Minibinder variants against a Mycobacteriales zinc finger domain-containing protein

The target was a zinc finger domain-containing protein from Mycobacteriales, possibly a single domain of it.

Target sequence: TCEVLSPPEVDALTARLGADPLRADADHERAGARIRRSRRAIGALLMDQALIAGVGNVYRAEVLFRHGISPFRPGTSITADEWDALWADLVELMPIGVTTGRMHVVRPEHDTGAPSYTKDRPRTYVYRRQGEPCRVCATPIAHKVMEGRNLFWCPTCQPAE

Starting binder sequence: DLQAEVEEAISKGDYKKAFNIIFERFAYQFGDELDEEIERDIRLDALPIFLVLVRNYRYRNGQ

Co-folded model of the target and the binder:
Amino acid sequence: TCEVLSPPEVDALTARLGADPLRADADHERAGARIRRSRRAIGALLMDQALIAGVGNVYRAEVLFRHGISPFRPGTSITADEWDALWADLVELMPIGVTTGRMHVVRPEHDTGAPSYTKDRPRTYVYRRQGEPCRVCATPIAHKVMEGRNLFWCPTCQPAE
Amino acid sequence: DLQAEVEEAISKGDYKKAFNIIFERFAYQFGDELDEEIERDIRLDALPIFLVLVRNYRYRNGQ
Repeated sequence: TCEVLSPPEVDALTARLGADPLRADADHERAGARIRRSRRAIGALLMDQALIAGVGNVYRAEVLFRHGISPFRPGTSITADEWDALWADLVELMPIGVTTGRMHVVRPEHDTGAPSYTKDRPRTYVYRRQGEPCRVCATPIAHKVMEGRNLFWCPTCQPAE
Repeated sequence: DLQAEVEEAISKGDYKKAFNIIFERFAYQFGDELDEEIERDIRLDALPIFLVLVRNYRYRNGQ
């Protein structure tokens, strides 16, 4: 990971970015076609910046949970409807993140109502909650390393099949 | 508005500042829970957001 960003490095990296959920003109159908032809796991594909720009580990984990999709499903198993739903959700969530600097992904029915300044206010369903009970089904949140990044998911809400 | 702060730094060519604004805002959410592993993960997540904001800024401003 590069902590020093030179102008040439920035130019090279921006040139390689894929479809951007923050842009109205993003070609999400092309991104979806590329993803759905791949045998790689959807958990890895969502973080491939050449396919989808800007999605990091928190959004990857949370959007897959919100849609009940196992991070281990290959891209070839993802239906067009599932991809459209994932994309639409990213389009809804990510602008809020870049405006506020906070990722508010927990739906109201699972939010405790704790004051926003407390650590007890739930912000995520699965991210960095390994071993804690799923907010929906109480199954302990699972953890694995996928392509060098920590992966979090609920095995009950996000069945492999 | 995080995006506005970041774009101001981008407009001045201060990419290091722009990246650090994103990193610090994301890291703030973890408070005392922040450790080296979470910090590393947040840096990795901040980078693609930074790149997206640079590309979009350049697009809007004809760069």

All structures and binding outcomes here were predicted by computer, and none was measured.

The first variant combined F26T and F50Y. Binder Phe26, in the second helix, lay against target Gly101 and Met103, while Phe50, in the third, rested on target Val10. The pair was predicted to be highly damaging and was dropped. Thr26 made no lasting contact, and Tyr50 only grazed Val10. Threonine was probably too short to replace the ring, though the added hydroxyl beside a nonpolar valine may also have contributed.

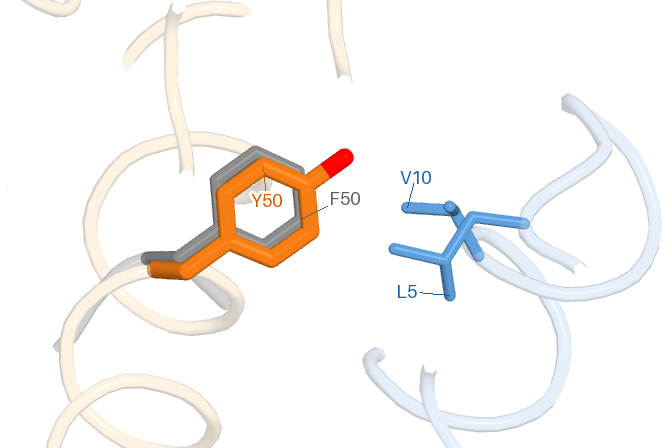
F50Y is shown with target Leu5 and Val10, with the old side chain in gray, the new one in orange and target residues in blue. Only one of the repeated predictions is pictured each time, with dashes for its possible hydrogen bonds; only those that persist from model to model count as bonds in the text.

Next came D1S and Y28E. The binder's N-terminal Asp1 brushed target Val98 and Thr99, and Tyr28, in the second helix, had no regular partner on the target. This variant ranked better and became the working design. Ser1 settled against Thr99, while Glu28 stayed out of the interface. A small, uncharged side chain may have fitted the terminus more easily, but the two edits were never separated.

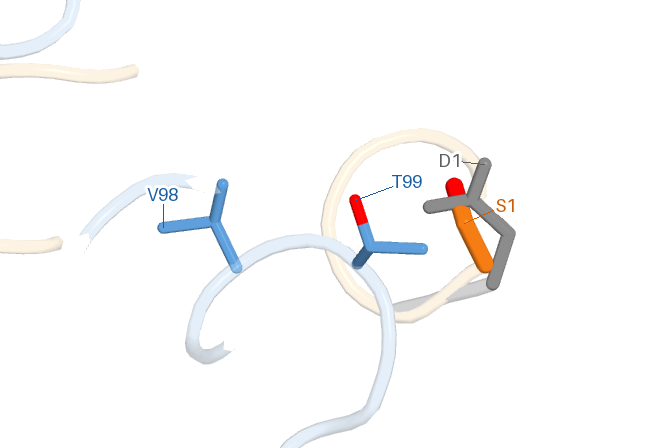
D1S is shown with target Val98 and Thr99.

R55M and N56E altered neighbors late in the binder's third helix. Arg55 lay along target Thr14 and Leu17 and hydrogen bonded to the backbone of Leu17 and Gly18, while Asn56 hydrogen bonded to target Asp20 and Arg23. The result was computed to be strongly unfavorable. Met55 kept only Thr14, Glu56 disengaged, and the binder's N-terminus lost its backbone hydrogen bonds to the target. Methionine cannot donate arginine's hydrogen bonds, and glutamate may have been repelled by Asp20.

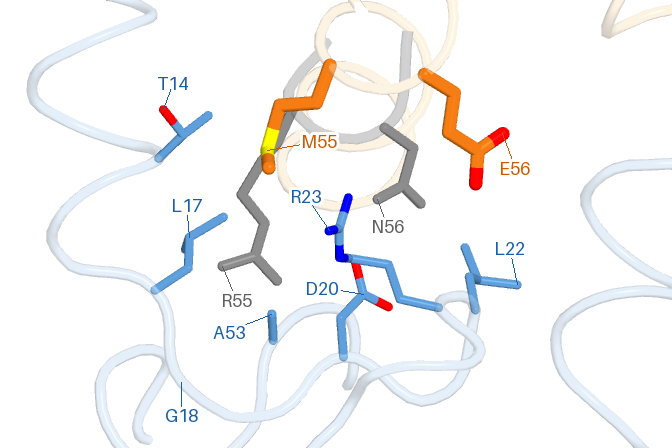
R55M and N56E are shown with target Thr14, Leu17, Gly18, Asp20, Leu22, Arg23 and Ala53.

F19M was tried alone, at a second-helix position where the working design's phenylalanine touched target Cys2. It was predicted to be advantageous and was carried forward. Met19 made only glancing contact with Cys2, while binder Phe26 gained contact with target Gly97. The flexible methionine may have let the helix sit differently, but the contacts offered no clear explanation.

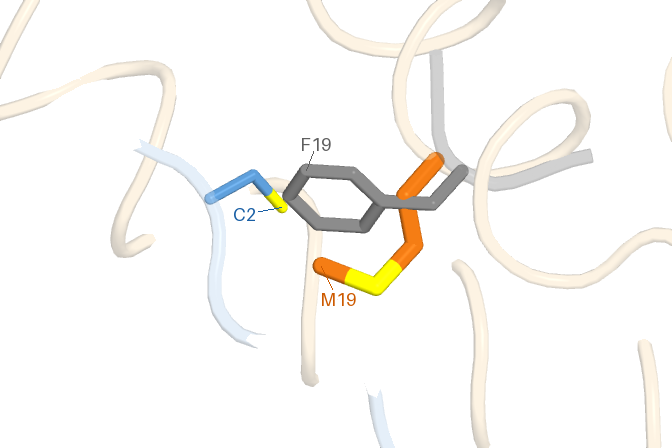
F19M is shown with target Cys2.

Another variant paired Q29F with D45A. Binder Gln29, in the second helix, lay against target Arg102 and Met103 and hydrogen bonded to the Met103 backbone. Asp45, in the third helix, touched target Gly56 and Asn57, hydrogen bonded to the Asn57 backbone and formed a salt bridge with Arg149. The variant ranked far worse. Phe29 kept those neighbors and added packing with target Arg123 but lost the bond to Met103, and Ala45 had no stable contact. Removing a carboxylate that served both a backbone amide and an arginine was a plausible cause, though both edits cost polar contacts.

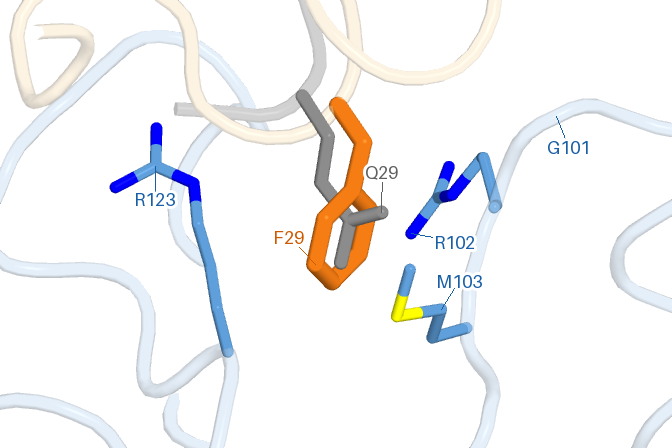
Q29F is shown with target Gly101, Arg102, Met103 and Arg123.

I38D and D41E fell early in the binder's third helix. Ile38 leaned on target Arg128, and Asp41 hydrogen bonded to target Asn57 and Tyr127 while pairing with Arg149. The edits were predicted to be tolerated but brought no gain, so the working design stood. Asp38 formed a salt bridge with Arg128 as binder Glu37 lost its own, and Glu41 kept Asn57 and Arg149 but gave up Tyr127. The new charge pair seemed merely to replace an old one.

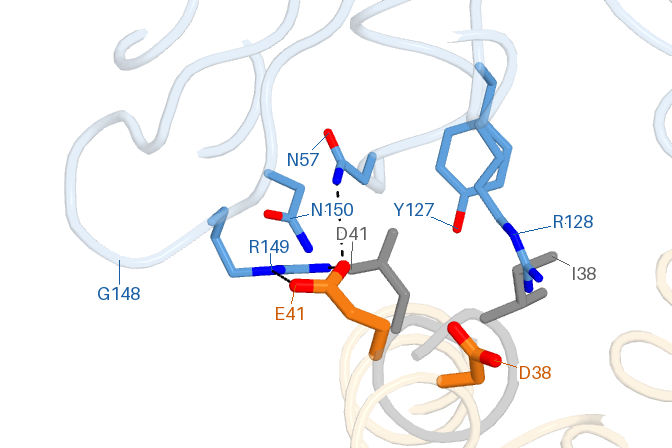
D41E and I38D are shown with target Asn57, Tyr127, Arg128, Gly148, Arg149 and Asn150.

D41E was then combined with P48V, replacing both that aspartate and a third-helix proline that sat against target Gln49 and Gly54. The outcome was computed to be neutral, and neither edit was kept. Glu41 again held Asn57 and Arg149 without Tyr127, and Val48 covered the same residues as proline. Either acid appeared adequate at position 41, and valine was apparently compact enough for position 48.

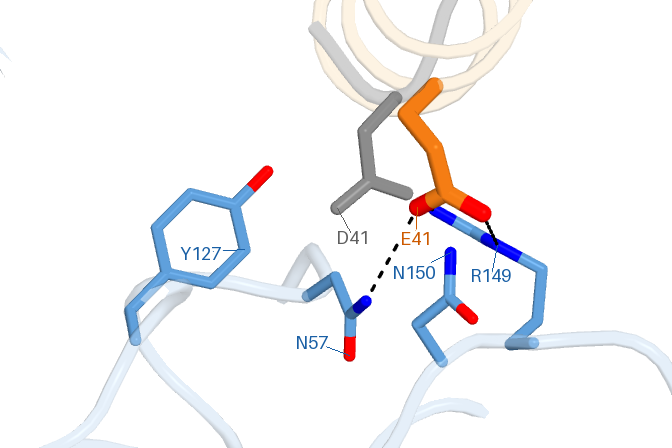
D41E is shown with target Asn57, Tyr127, Arg149 and Asn150.

Q3F and R58E changed opposite ends of the binder. Gln3, in the first helix, touched target Val98 and shared a backbone hydrogen bond with it, while Arg58, in the third, formed a salt bridge with target Asp11. Together they were predicted to be very harmful. Phe3 still touched Val98 but without the hydrogen bond, and Glu58 placed a negative charge beside Asp11. Turning attraction into repulsion was a likely cost, though it could not be separated from the loss at the N-terminus.

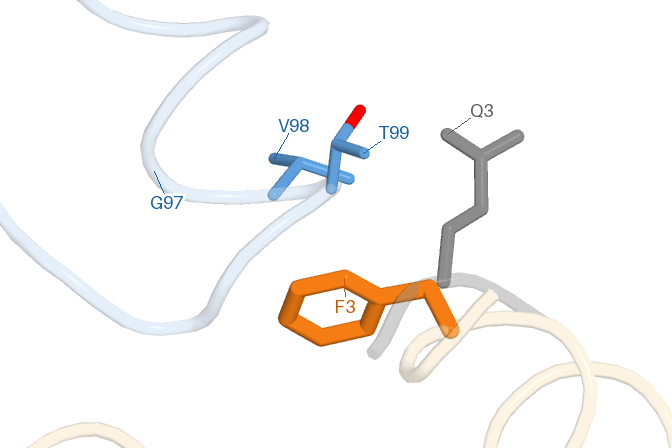
Q3F is shown with target Gly97, Val98 and Thr99.

V52I enlarged a third-helix side chain that nestled among target Asp20, Leu22 and Ala53. It was predicted to be harmless, with no advantage, and valine stayed. Ile52 retained those contacts and also reached target Gly54. The site evidently had room for an extra carbon but little to gain from it.

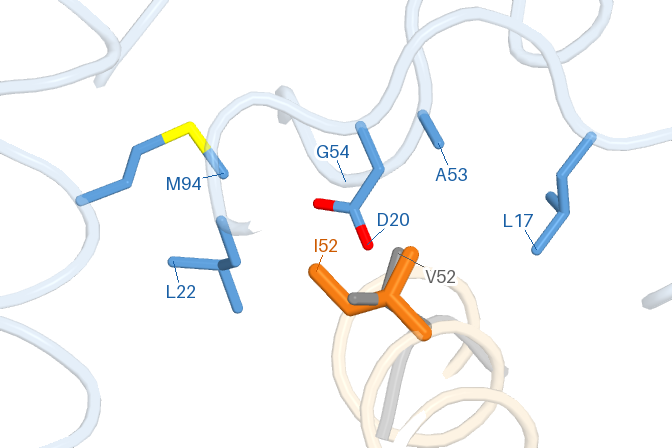
V52I is shown with target Leu17, Asp20, Leu22, Ala53, Gly54 and Met94.

F26L and P48Y followed. Binder Phe26 by then covered target Gly97, Gly101 and Met103, and Pro48 still met target Gln49 and Gly54. This variant ranked worse. Leu26 only skimmed Gly101 and Met103, whereas Tyr48 extended to target Gly56, and binder Gln29 shifted its contacts. Like threonine earlier, leucine seemed a poor substitute for a flat ring lying over glycine backbone, although the bulky tyrosine may have shared the blame.

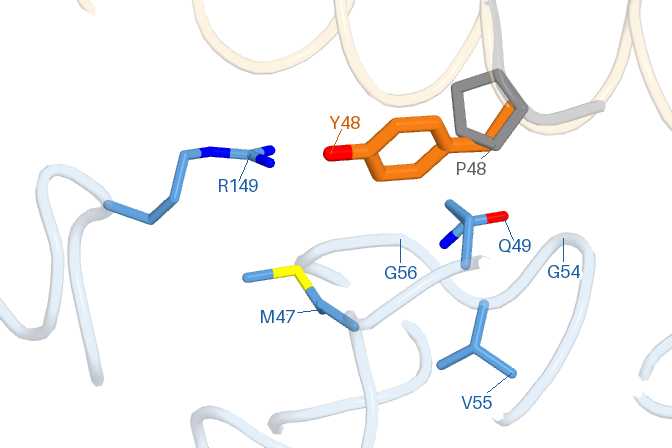
P48Y is shown with target Met47, Gln49, Gly54, Val55, Gly56 and Arg149.

L44F and L51Q replaced two leucines in the binder's third helix. Leu44 rested against target Arg149, and Leu51 against target Leu13, Thr14 and Leu17. The combination was computed to be highly unfavorable. Phe44 stayed on Arg149, while Gln51 kept both target leucines but lost Thr14, and binder Gln29 again rearranged. A polar amide probably suited that largely nonpolar patch poorly, but the larger ring at position 44 could also have mattered.

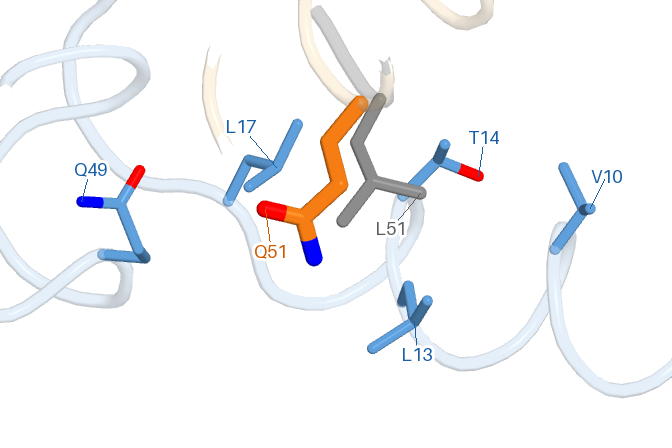
L51Q is shown with target Val10, Leu13, Thr14, Leu17 and Gln49.

Q29M was paired with V54A. Binder Gln29 touched target Arg102 and Met103, bonding to the Met103 backbone through its side chain and to target Arg123 through its own backbone. Val54, in the third helix, had only light contact with target Val10 and Thr14. The variant was predicted to be damaging. Met29 kept the Arg123 bond but lost Arg102 and the bond to Met103, and Ala54 just brushed Val10. Neither methionine nor phenylalanine could reproduce the glutamine amide's hydrogen bond, which suggested that it was useful, though neither was tested alone.

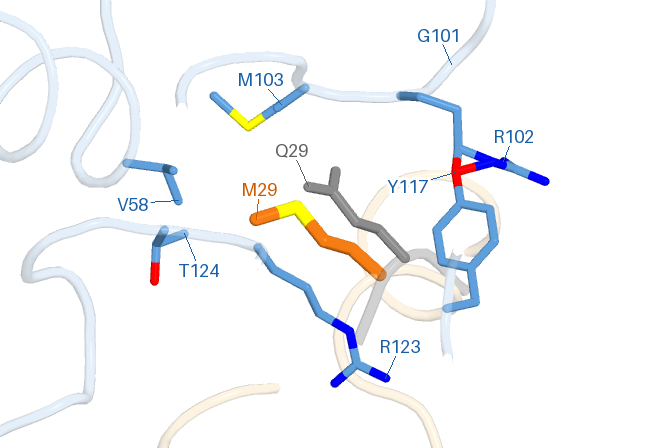
Q29M is shown with target Val58, Gly101, Arg102, Met103, Tyr117, Arg123 and Thr124.

P48V returned alongside Y59D. Binder Pro48 faced target Gln49 and Gly54, and Tyr59, near the end of the third helix, lay against target Arg23. The pair was predicted to be helpful, and both edits entered the working design. Val48 preserved proline's contacts, Asp59 formed a salt bridge with Arg23, and binder Asp45 gained a hydrogen bond to the backbone of target Val58. Valine may have made the helix more regular, and aspartate complemented the arginine. Since P48V had brought no gain when paired with D41E, neither edit could take sole credit.

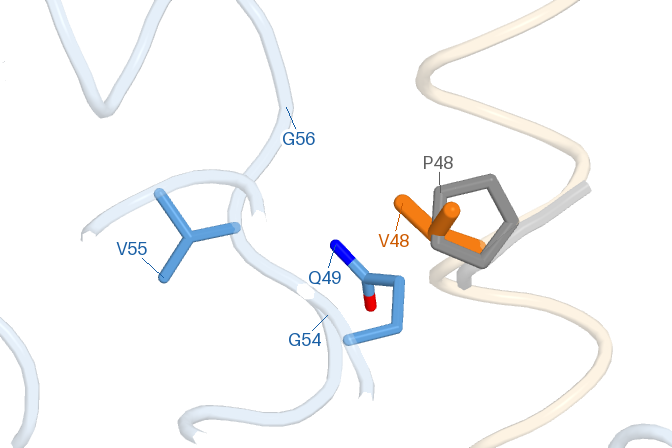
P48V is shown with target Gln49, Gly54, Val55 and Gly56.

D45A was next tried by itself. Binder Asp45 now touched target Gly56, accepted backbone hydrogen bonds from Asn57 and Val58, and paired with Arg149. The single edit ranked far worse. Ala45 held none of these partners, the binder moved on the target, and its N-terminus lost contact with target Thr99 and Gly101. Binder Glu37 picked up Arg149 without making good the loss. The aspartate thus appeared to anchor the whole arrangement, and its removal could have accounted for the earlier result with Q29F.

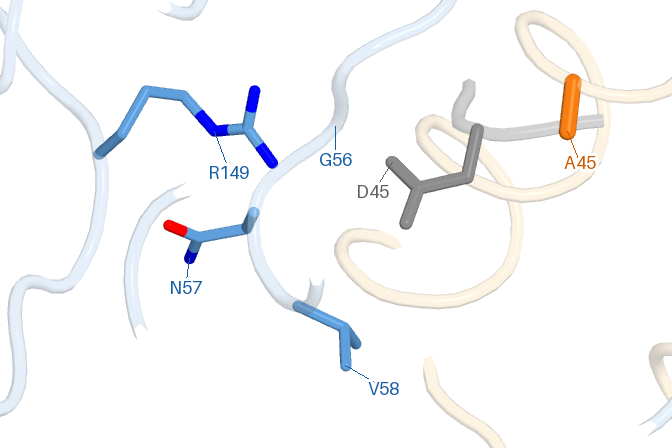
D45A is shown with target Gly56, Asn57, Val58 and Arg149.

D32T and D59V removed two acids from the binder. Asp32, in the loop before the third helix, was in marginal contact with target Lys119, and Asp59 paired with target Arg23. The edits were predicted to be tolerated without benefit and were not adopted. Thr32 had no persistent contact, and Val59 only grazed Arg23. The salt bridge therefore looked dispensable, which weakened it as an explanation for the earlier gain from P48V and Y59D.

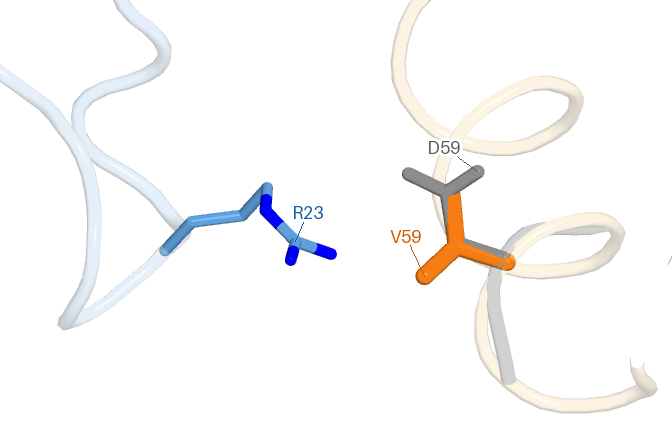
D59V is shown with target Arg23.

L44I changed the branching of the binder side chain that rested on target Arg149. It ranked about level with the working design, which kept leucine. Ile44 made the same contact, suggesting that either aliphatic shape could cover the arginine.

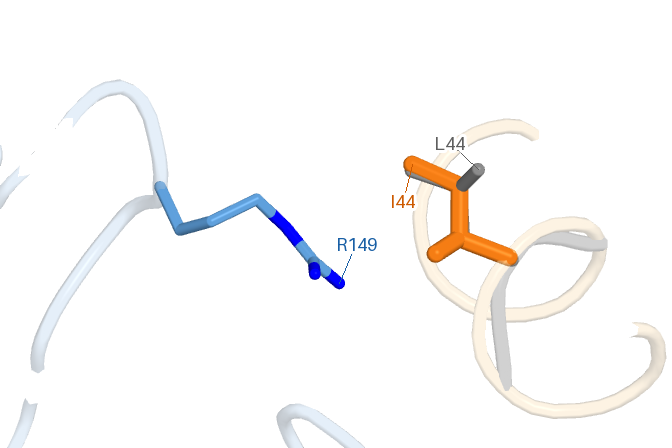
L44I is shown with target Arg149.

Y15A and L51E were made together. Binder Tyr15, in the second helix, touched target Val10, and Leu51 lay on target Leu13, Thr14 and Leu17. The variant was computed to be unfavorable and was set aside. Ala15 contacted target Leu5 instead, binder Phe50 lost Val10, and Glu51, like glutamine before it, let go of Thr14. A charge beside two leucines was probably costly, though the missing tyrosine ring may have contributed.

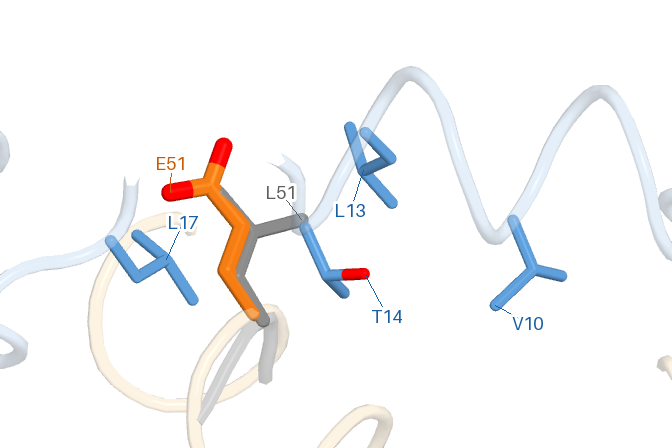
L51E is shown with target Val10, Leu13, Thr14 and Leu17.

The best design overall carried D1S, F19M, Y28E, P48V and Y59D. It ranked far better than the starting binder, and its interface was predicted with confidence.

Final binder sequence: SLQAEVEEAISKGDYKKAMNIIFERFAEQFGDELDEEIERDIRLDALVIFLVLVRNYRDRNGQ

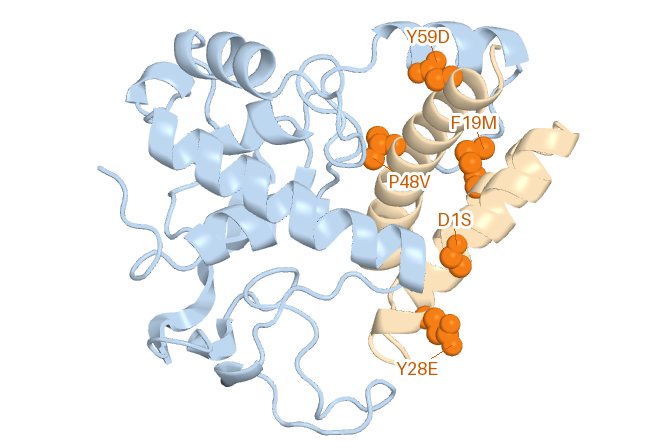
The final complex is shown with the target in pale blue, the binder in pale orange and the side chains that differ from the start as orange spheres.

The predictions most clearly favored an aspartate at binder position 45, where it met the backbone of target Asn57 and Val58 and the charge of Arg149. Nearby, they accepted either acid at 41 and either leucine or isoleucine at 44. On evidence from paired edits, they favored nonpolar cover from binder Leu51 over target Leu13, Thr14 and Leu17, and from Phe26 over target Gly101 and Met103. The same kind of evidence supported hydrogen bonding side chains at binder positions 29, 55 and 56 (glutamine, arginine and asparagine), and Arg58 opposite target Asp11.

The predictions also preferred methionine to phenylalanine at binder position 19, and favored Ser1 with Glu28 and Val48 with Asp59 as pairs. Valine and isoleucine both served at 52, and peripheral salt bridges at 38 and 59 showed no clear benefit of their own. The changes they counted against, mostly in combination, were removing the carboxylate at 45, shrinking the ring at 26, putting polar groups at 51, replacing hydrogen bond donors with nonpolar side chains, and placing acids beside target Asp11 or Asp20.